Mutational analysis of a minibinder against a bacterial PH domain-containing protein

Target, a bacterial PH domain-containing protein: MAKLDLREGEELIEQAAVSHVKKVLIMPQANPGNLFVTNQRVVFRPTQGRPSSQFEYELSDLRSFSVGMASTITLHTKSGEEHKITGMFNKKLISALEKAGLAQE

Starting minibinder, 88 residues: SMSEELKRQVDKVLDEENFDMNKLGETILRFLREHPDEADRIFGVVARSISEHIDEAAKKGDIERFEGYVLALQRLYYFKAKYLKANQ

A model of the two together, with the target as the first chain:
């Protein structure tokens, strides 16, 4: 099981095996990995695919999330970036994002 | 038959206006539990149904559905790989 080294006072809310989706031309490219939602940040660590698909955002740098077709989650950052996340079993992940304080659009 | 019922239930989920990947996963798990020695057949039926939906979305030019079904197929194969490894 992948681990995230937690900071002092940081608590893991949810860890989910998901894919970070990036478009290559007209086709979506799935980068499998683990998404960690804590009381301080959201972190994606890929297990396969491109190492550049990793990301880490403080909760204060995230604006919201939205859910679309195929239960796909899009994280919206305050700087205007979007990170699309897919997973077959992601209801607990959606709940964790809400618990962490992100608004659902 | 098991295959016909599985296809019917999978098609029902995939046909939903905003289809739910969680429902798809739960459907697959239920059939794997009820028919533990038919895993390859179960995954095959689901993959075929998703592929048919990809083709239909492409013909209609429904880009959002096309993307959703392609992602579902990719997740299906990751799920299959993990399932088979865990049940060696």

The site consists mainly of target strands and loops. Binder residues 19 to 22, where a loop enters helix 2, meet target Met69, Ala70 and Ser71 and the stretch from Met88 to Lys91. Binder helix 4 lies across a neighbouring surface that includes target Ser19, Val21, Met27 and Pro28, and it also reaches Met69, Met88 and Phe89.

All structures and outcomes here are computed, and none is measured in an experiment. Each trial is compared with the parent sequence, meaning the best design up to that point, and mutations are carried forward only when they improve on it.

The complex between the target and the E26F variant is predicted to be less tight than that of the parent sequence. Binder Glu26, in helix 2, only grazes target Phe89 and Lys91. The variant cannot be placed reliably on the target, so its contacts are unknown, but a bulky ring may suit the surroundings of that lysine less well than an acid does.

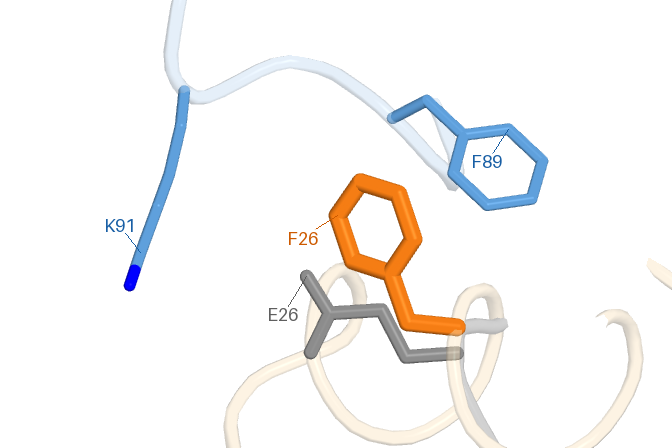
Binder mutation E26F near target Phe89 and Lys91, with the old side chain in gray, the new one in orange and target residues in blue. Dashes in these pictures mark polar contacts in a single prediction; the text follows the consensus of the predictions, so the two can differ.

With R75K, the binder is predicted to grip the target worse. Arg75, in binder helix 4, hydrogen bonds to target Ser19 and the backbone of Ala17, and rests against Val18 and Gly87. The lysine variant has no dependable modelled position. Since the charge is unchanged, the loss suggests that side-chain shape and hydrogen-bond geometry matter here.

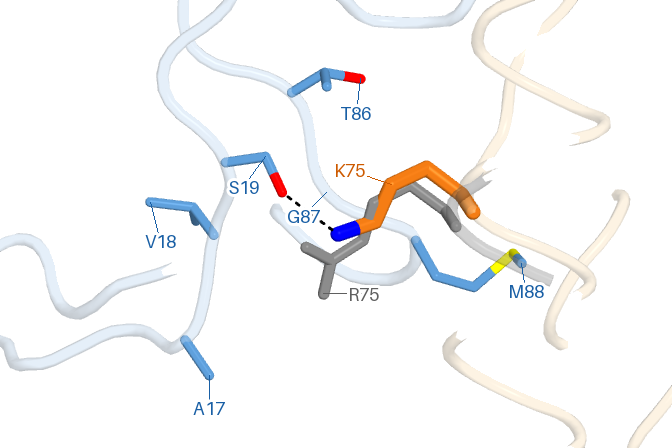
Binder mutation R75K among target Ala17, Val18, Ser19 and Gly87.

Of the parent sequence and the R30K variant, neither is the better predicted binder. Position 30 in binder helix 2 makes no lasting contact with the target as arginine or as lysine, which is consistent with a neutral exchange.

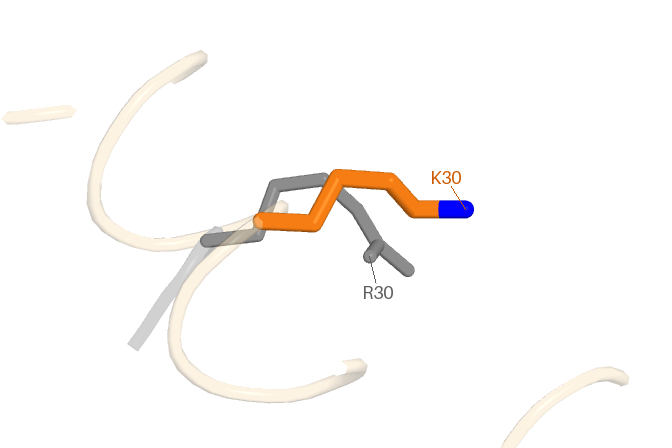
Binder mutation R30K, with no target residue near enough to draw.

The E64V variant is computed to bind about as tightly as the parent sequence. Glutamate and valine at this position in binder helix 4 both lie against target Met69. The contact probably relies on side-chain carbon atoms, which either residue can supply, and has little need of the charge.

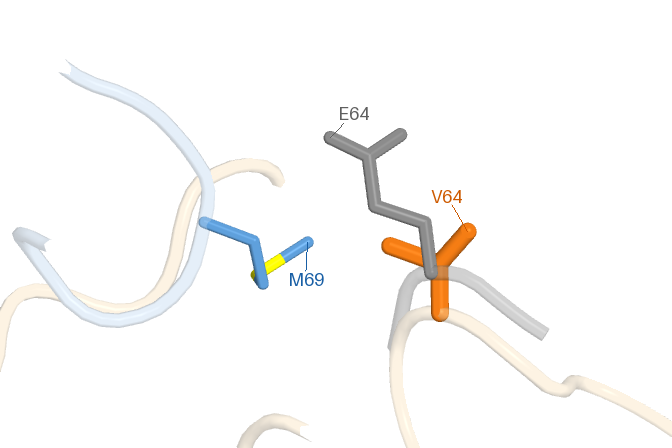
Binder mutation E64V beside target Met69.

With D20L, the modelled grip on the target is far worse. Asp20, in the binder loop before helix 2, hydrogen bonds to target Ser71. A leucine side chain cannot make that bond, and no reliable complex emerges for the variant. Aspartate also often stabilizes the start of a helix, so the mutation may cost both a direct contact and local structure.

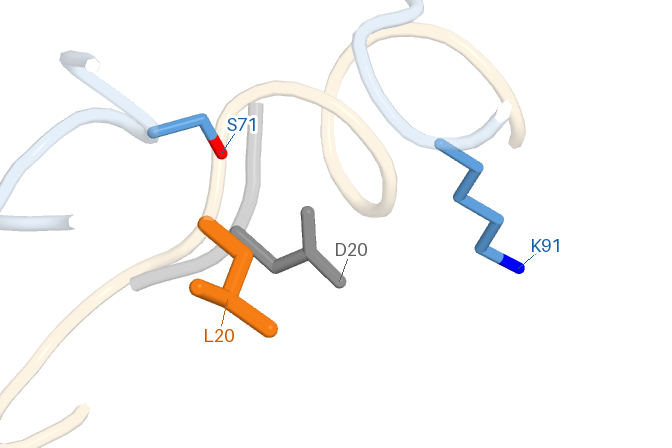
Binder mutation D20L with target Ser71 and Lys91.

Between the parent sequence and the K82H variant, the prediction favors neither. Lys82 in binder helix 4 only brushes target Ala17, and histidine keeps no persistent contact. So marginal an interaction appears to contribute little.

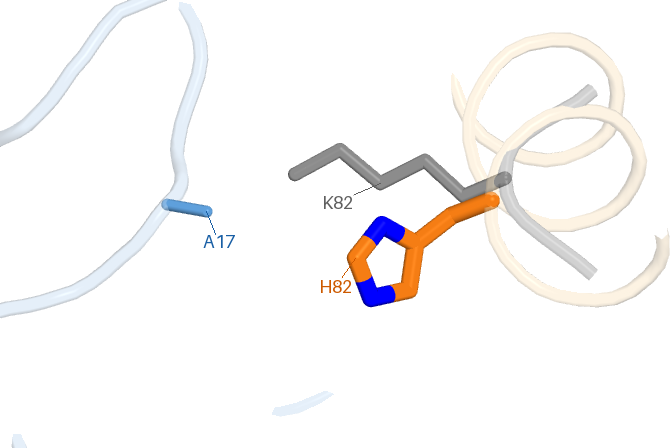
Binder mutation K82H near target Ala17.

The variant carrying E26D and D55A is predicted to form a tighter complex, and it becomes the parent sequence. Binder Glu26 skims target Phe89 and Lys91, whereas the shorter Asp26 keeps the negative charge and skims only Phe89. Position 55, in binder helix 3, has no stable target contact before or after. These contacts do not explain the gain, and neither mutation can be credited alone.

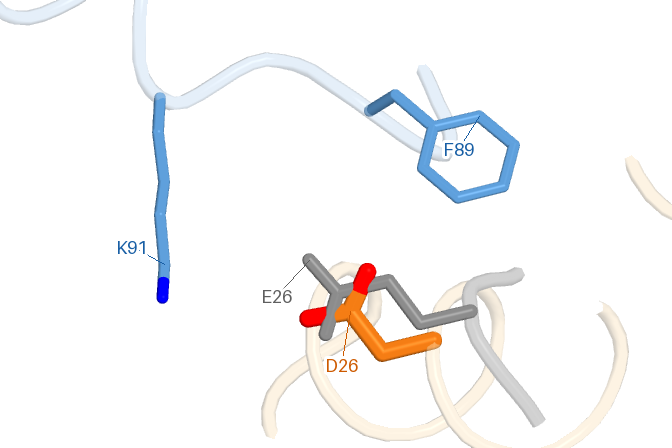
Binder mutation E26D with target Phe89 and Lys91.

With N18T and L29M, the binder is expected to grip the target about the same. In the binder loop, Asn18 hydrogen bonds to the backbone of target Met69, while Thr18 instead sits against Gly68. In binder helix 2, methionine covers target Phe89 as Leu29 does. One loop contact seems to substitute for another while the hydrophobic contact survives, although opposing effects could also cancel.

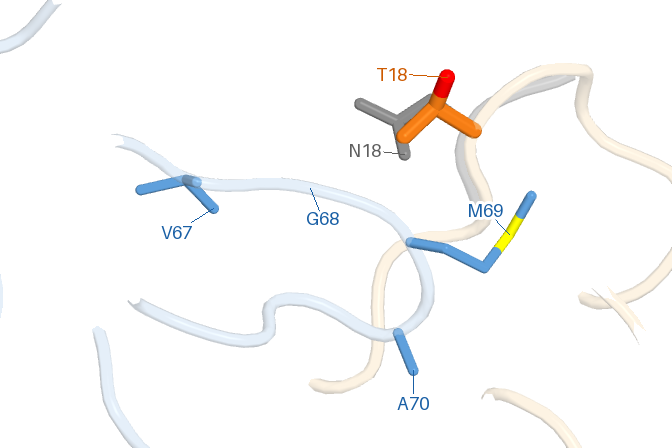
Binder mutation N18T alongside target Val67, Gly68, Met69 and Ala70.

Of the parent sequence and the variant with F19I and Y78S, the parent is by far the better predicted binder. Binder Phe19 lies on target Met69 and Ala70 and shares a main-chain hydrogen bond with Ala70, while Tyr78 in binder helix 4 rests on target Pro32. The variant has no trustworthy placement. Replacing two aromatic rings with smaller side chains plausibly removes packing at two separate patches, but the trial cannot apportion the loss.

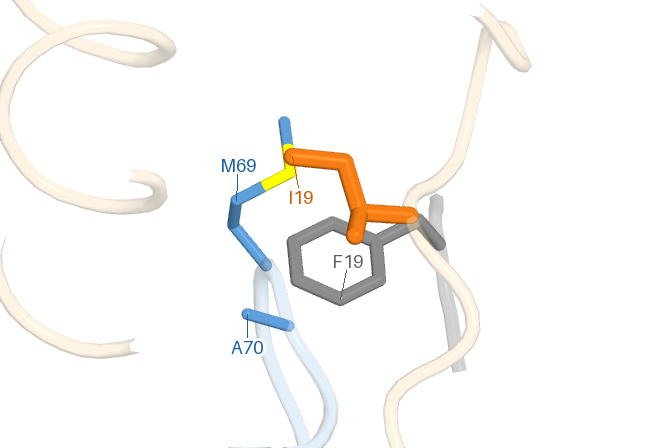
Binder mutation F19I beside target Met69 and Ala70.

The variant with N22D and R65K is computed to bind less tightly than the parent sequence. Asn22, in binder helix 2, hydrogen bonds to the backbones of target Met88, Asn90 and Lys91 and to the Asn90 side chain. Asp22 keeps the backbone bonds and packs against Phe89 as well as Lys91, but loses the side-chain bond, perhaps because it lacks the amide donor. Binder Lys65 contacts target Met69 just as Arg65 does. Elsewhere, binder Met21 gains packing against target Ser71, and binder Phe19 loses its main-chain bond to target Ala70. The lost bonds may explain the result, though neither mutation is tested alone.

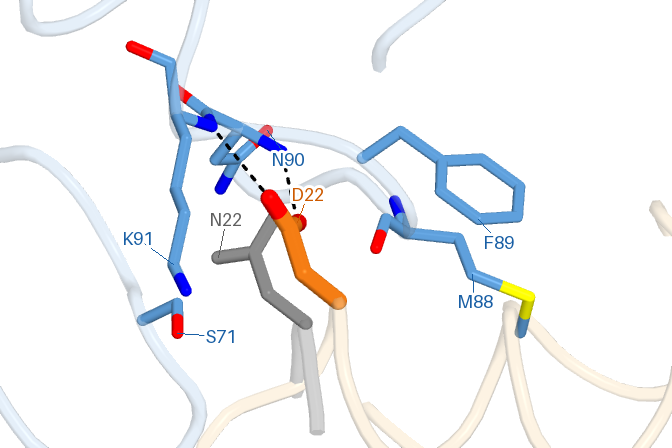
Binder mutation N22D among target Ser71, Met88, Phe89, Asn90 and Lys91.

With F79I, the predicted grip is much weaker. Phe79 in binder helix 4 packs against target Met88 and Phe89, and the isoleucine variant cannot be positioned with confidence. Hydrophobicity alone seems insufficient. Isoleucine branches next to the backbone, which may keep it from fitting this patch from a helix.

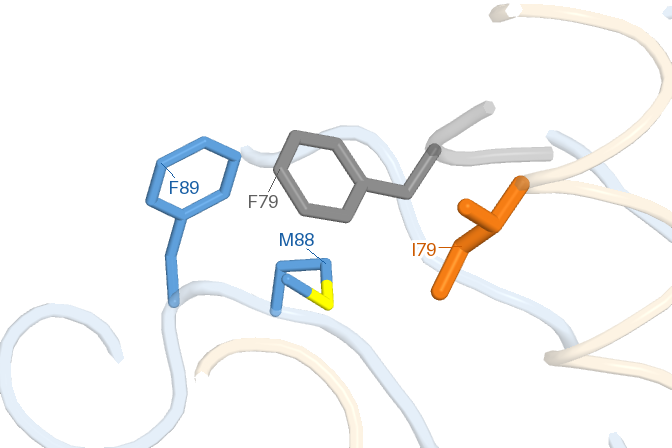
Binder mutation F79I facing target Met88 and Phe89.

Between the parent sequence and the variant with G25Q and R65Y, the prediction strongly favors the parent. Gly25 in binder helix 2 lies just within reach of target Met88 and Phe89, and Arg65 in binder helix 4 leans on target Met69. The variant yields no reliable arrangement. Glutamine may crowd a space that glycine leaves open, but the tyrosine could also be responsible.

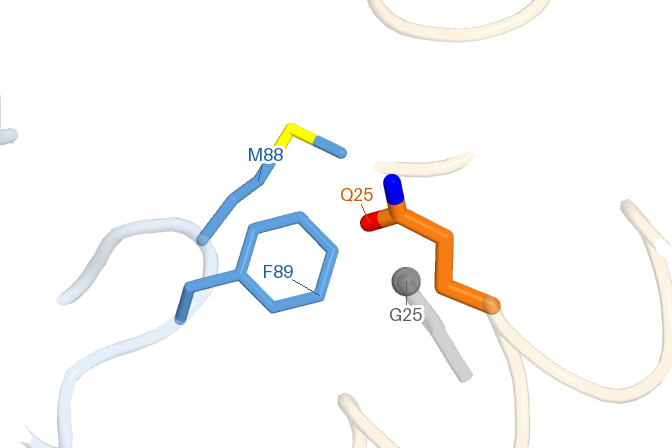
Binder mutation G25Q near target Met88 and Phe89.

The complex with the R75E variant is predicted to be far tighter, and this variant becomes the parent sequence. Binder Glu75 keeps the hydrogen bond to target Ser19 and the packing against Gly87, gives up arginine's contacts with Ala17, Val18 and Met88, and adds packing against Thr86. Other parts of the interface adjust. Binder Asn22 gains a hydrogen bond to target Ser71, binder Val70 reaches target Met27, and binder Gln74 bonds to the backbone of target Pro28, while the salt bridge from binder Glu67 to target Lys84 is lost. Taken with R75K, this suggests that a shorter, acidic partner for Ser19 lets helix 4 settle better than a long, basic one does.

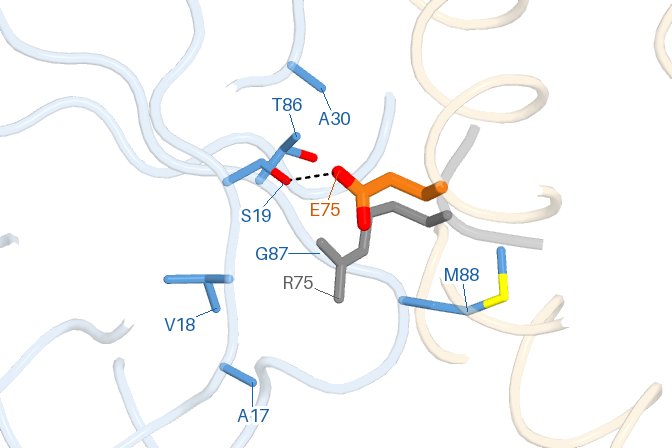
Binder mutation R75E among target Ala17, Val18, Ser19, Thr86, Gly87 and Met88.

With K82R, the binder is modelled to hold the target about as well as before. Binder Lys82 has only a glancing contact with target Ala17, and arginine forms no steady one. As with histidine, the position appears peripheral.

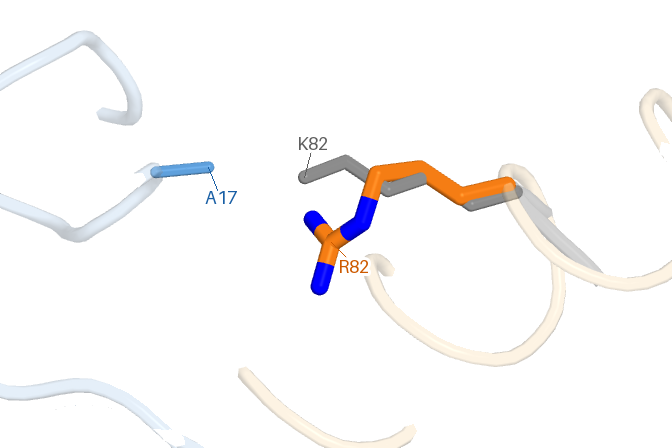
Binder mutation K82R near target Ala17.

Of the parent sequence and the Y78H variant, neither is predicted to bind better. Binder Tyr78 now hydrogen bonds to the backbone of target Ala30 and lies over Ala30 and Pro32. Histidine keeps the packing without the bond, suggesting that the ring contact matters more.

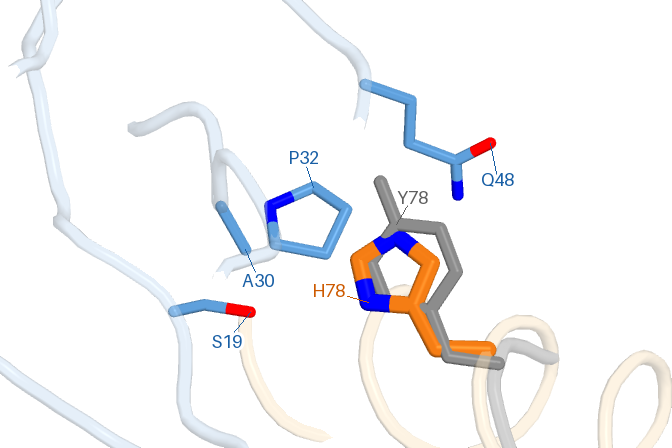
Binder mutation Y78H with target Ser19, Ala30, Pro32 and Gln48.

The S51T variant is expected to bind about as tightly as the parent sequence. Neither serine nor threonine at this position in binder helix 3 engages the target consistently, so the added methyl group probably has no bearing on the interface.

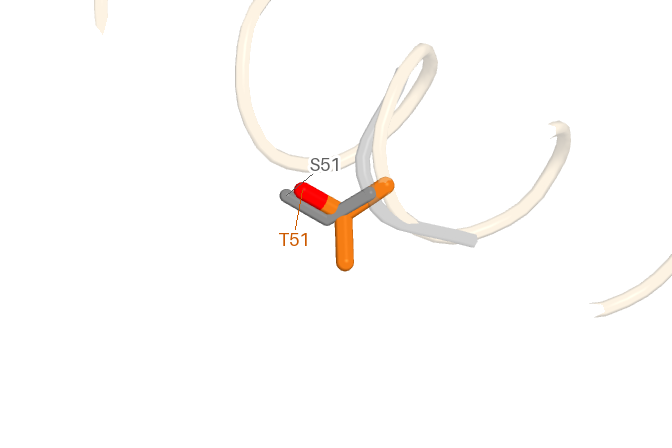
Binder mutation S51T, with no target residue within drawing range.

With E64D and Y78F, the computed grip is essentially unchanged. The shorter binder Asp64 retains only a faint contact with target Met69. Binder Phe78 still covers target Ala30 and Pro32 but has no hydroxyl to bond to the Ala30 backbone. This agrees with the tolerance already seen at both positions.

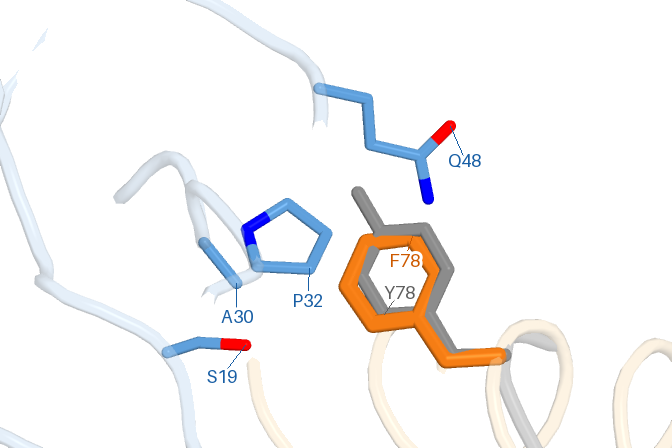
Binder mutation Y78F with target Ser19, Ala30, Pro32 and Gln48.

Between the parent sequence and the variant with E17P and F79L, predicted binding is about equal. Position 17 in the binder loop grazes target Met69 as either residue, and binder Leu79 keeps the packing against target Met88 and Phe89. Binder Met21, Ile28 and Gln74 gain contacts with target Gly87, Met88 and Gln29, respectively, without a net benefit. Leucine branches farther from the backbone than isoleucine, which may explain the contrast with F79I, although the two variants also differ elsewhere.

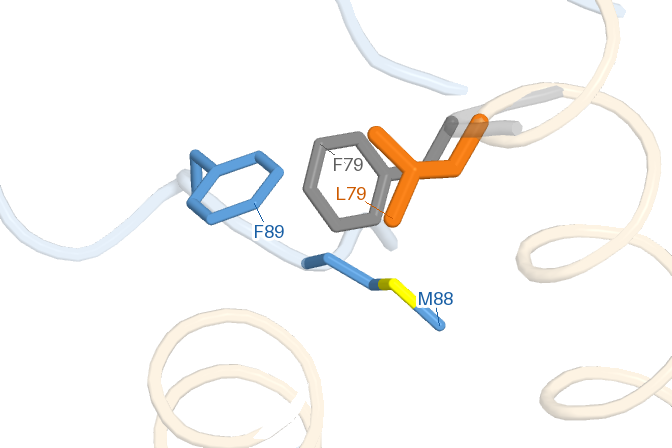
Binder mutation F79L facing target Met88 and Phe89.

The best design overall carries E26D, D55A and R75E: SMSEELKRQVDKVLDEENFDMNKLGDTILRFLREHPDEADRIFGVVARSISEHIAEAAKKGDIERFEGYVLALQELYYFKAKYLKANQ

It is predicted to bind far better than the starting design, and its interface is modelled with confidence. In this complex, binder Asp26 forms a salt bridge with target Lys91, and binder Glu67 forms one with target Lys23.

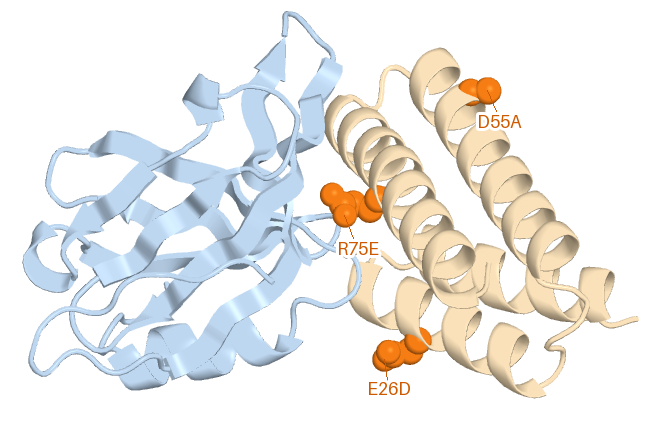
The whole final complex, with the target in pale blue, the binder in pale orange and side chains that differ from the start as orange spheres.

The predictions favor a binder that combines well-placed hydrogen bonds with hydrophobic packing in two regions. Around the start of helix 2, they favor Asp20 for target Ser71 and the Asn22 amide for target Ser71, Asn90 and Lys91. Binder Phe19 and Met21 cover target Met69, Ala70 and Met88, and leucine or methionine at binder position 29 covers target Phe89. Aspartate at binder position 26 and glycine at 25 also appear suitable, although the evidence for these, as for positions 19, 22 and 29, comes from paired mutations.

Along binder helix 4, the clearest preference is glutamate at position 75, facing target Ser19 and Thr86. The predictions also favor a ring at position 78 over target Ala30 and Pro32, and phenylalanine or leucine at 79 against target Met88 and Phe89. Binder Phe66, Val70 and Leu71 add packing around target Met27 and Pro28 but remain untested, while binder positions 30, 51, 64 and 82 tolerate the substitutions tried. The predictions argue against a basic residue at 75, leucine at 20, phenylalanine at 26 and isoleucine at 79, and against the combinations F19I with Y78S, N22D with R65K, and G25Q with R65Y.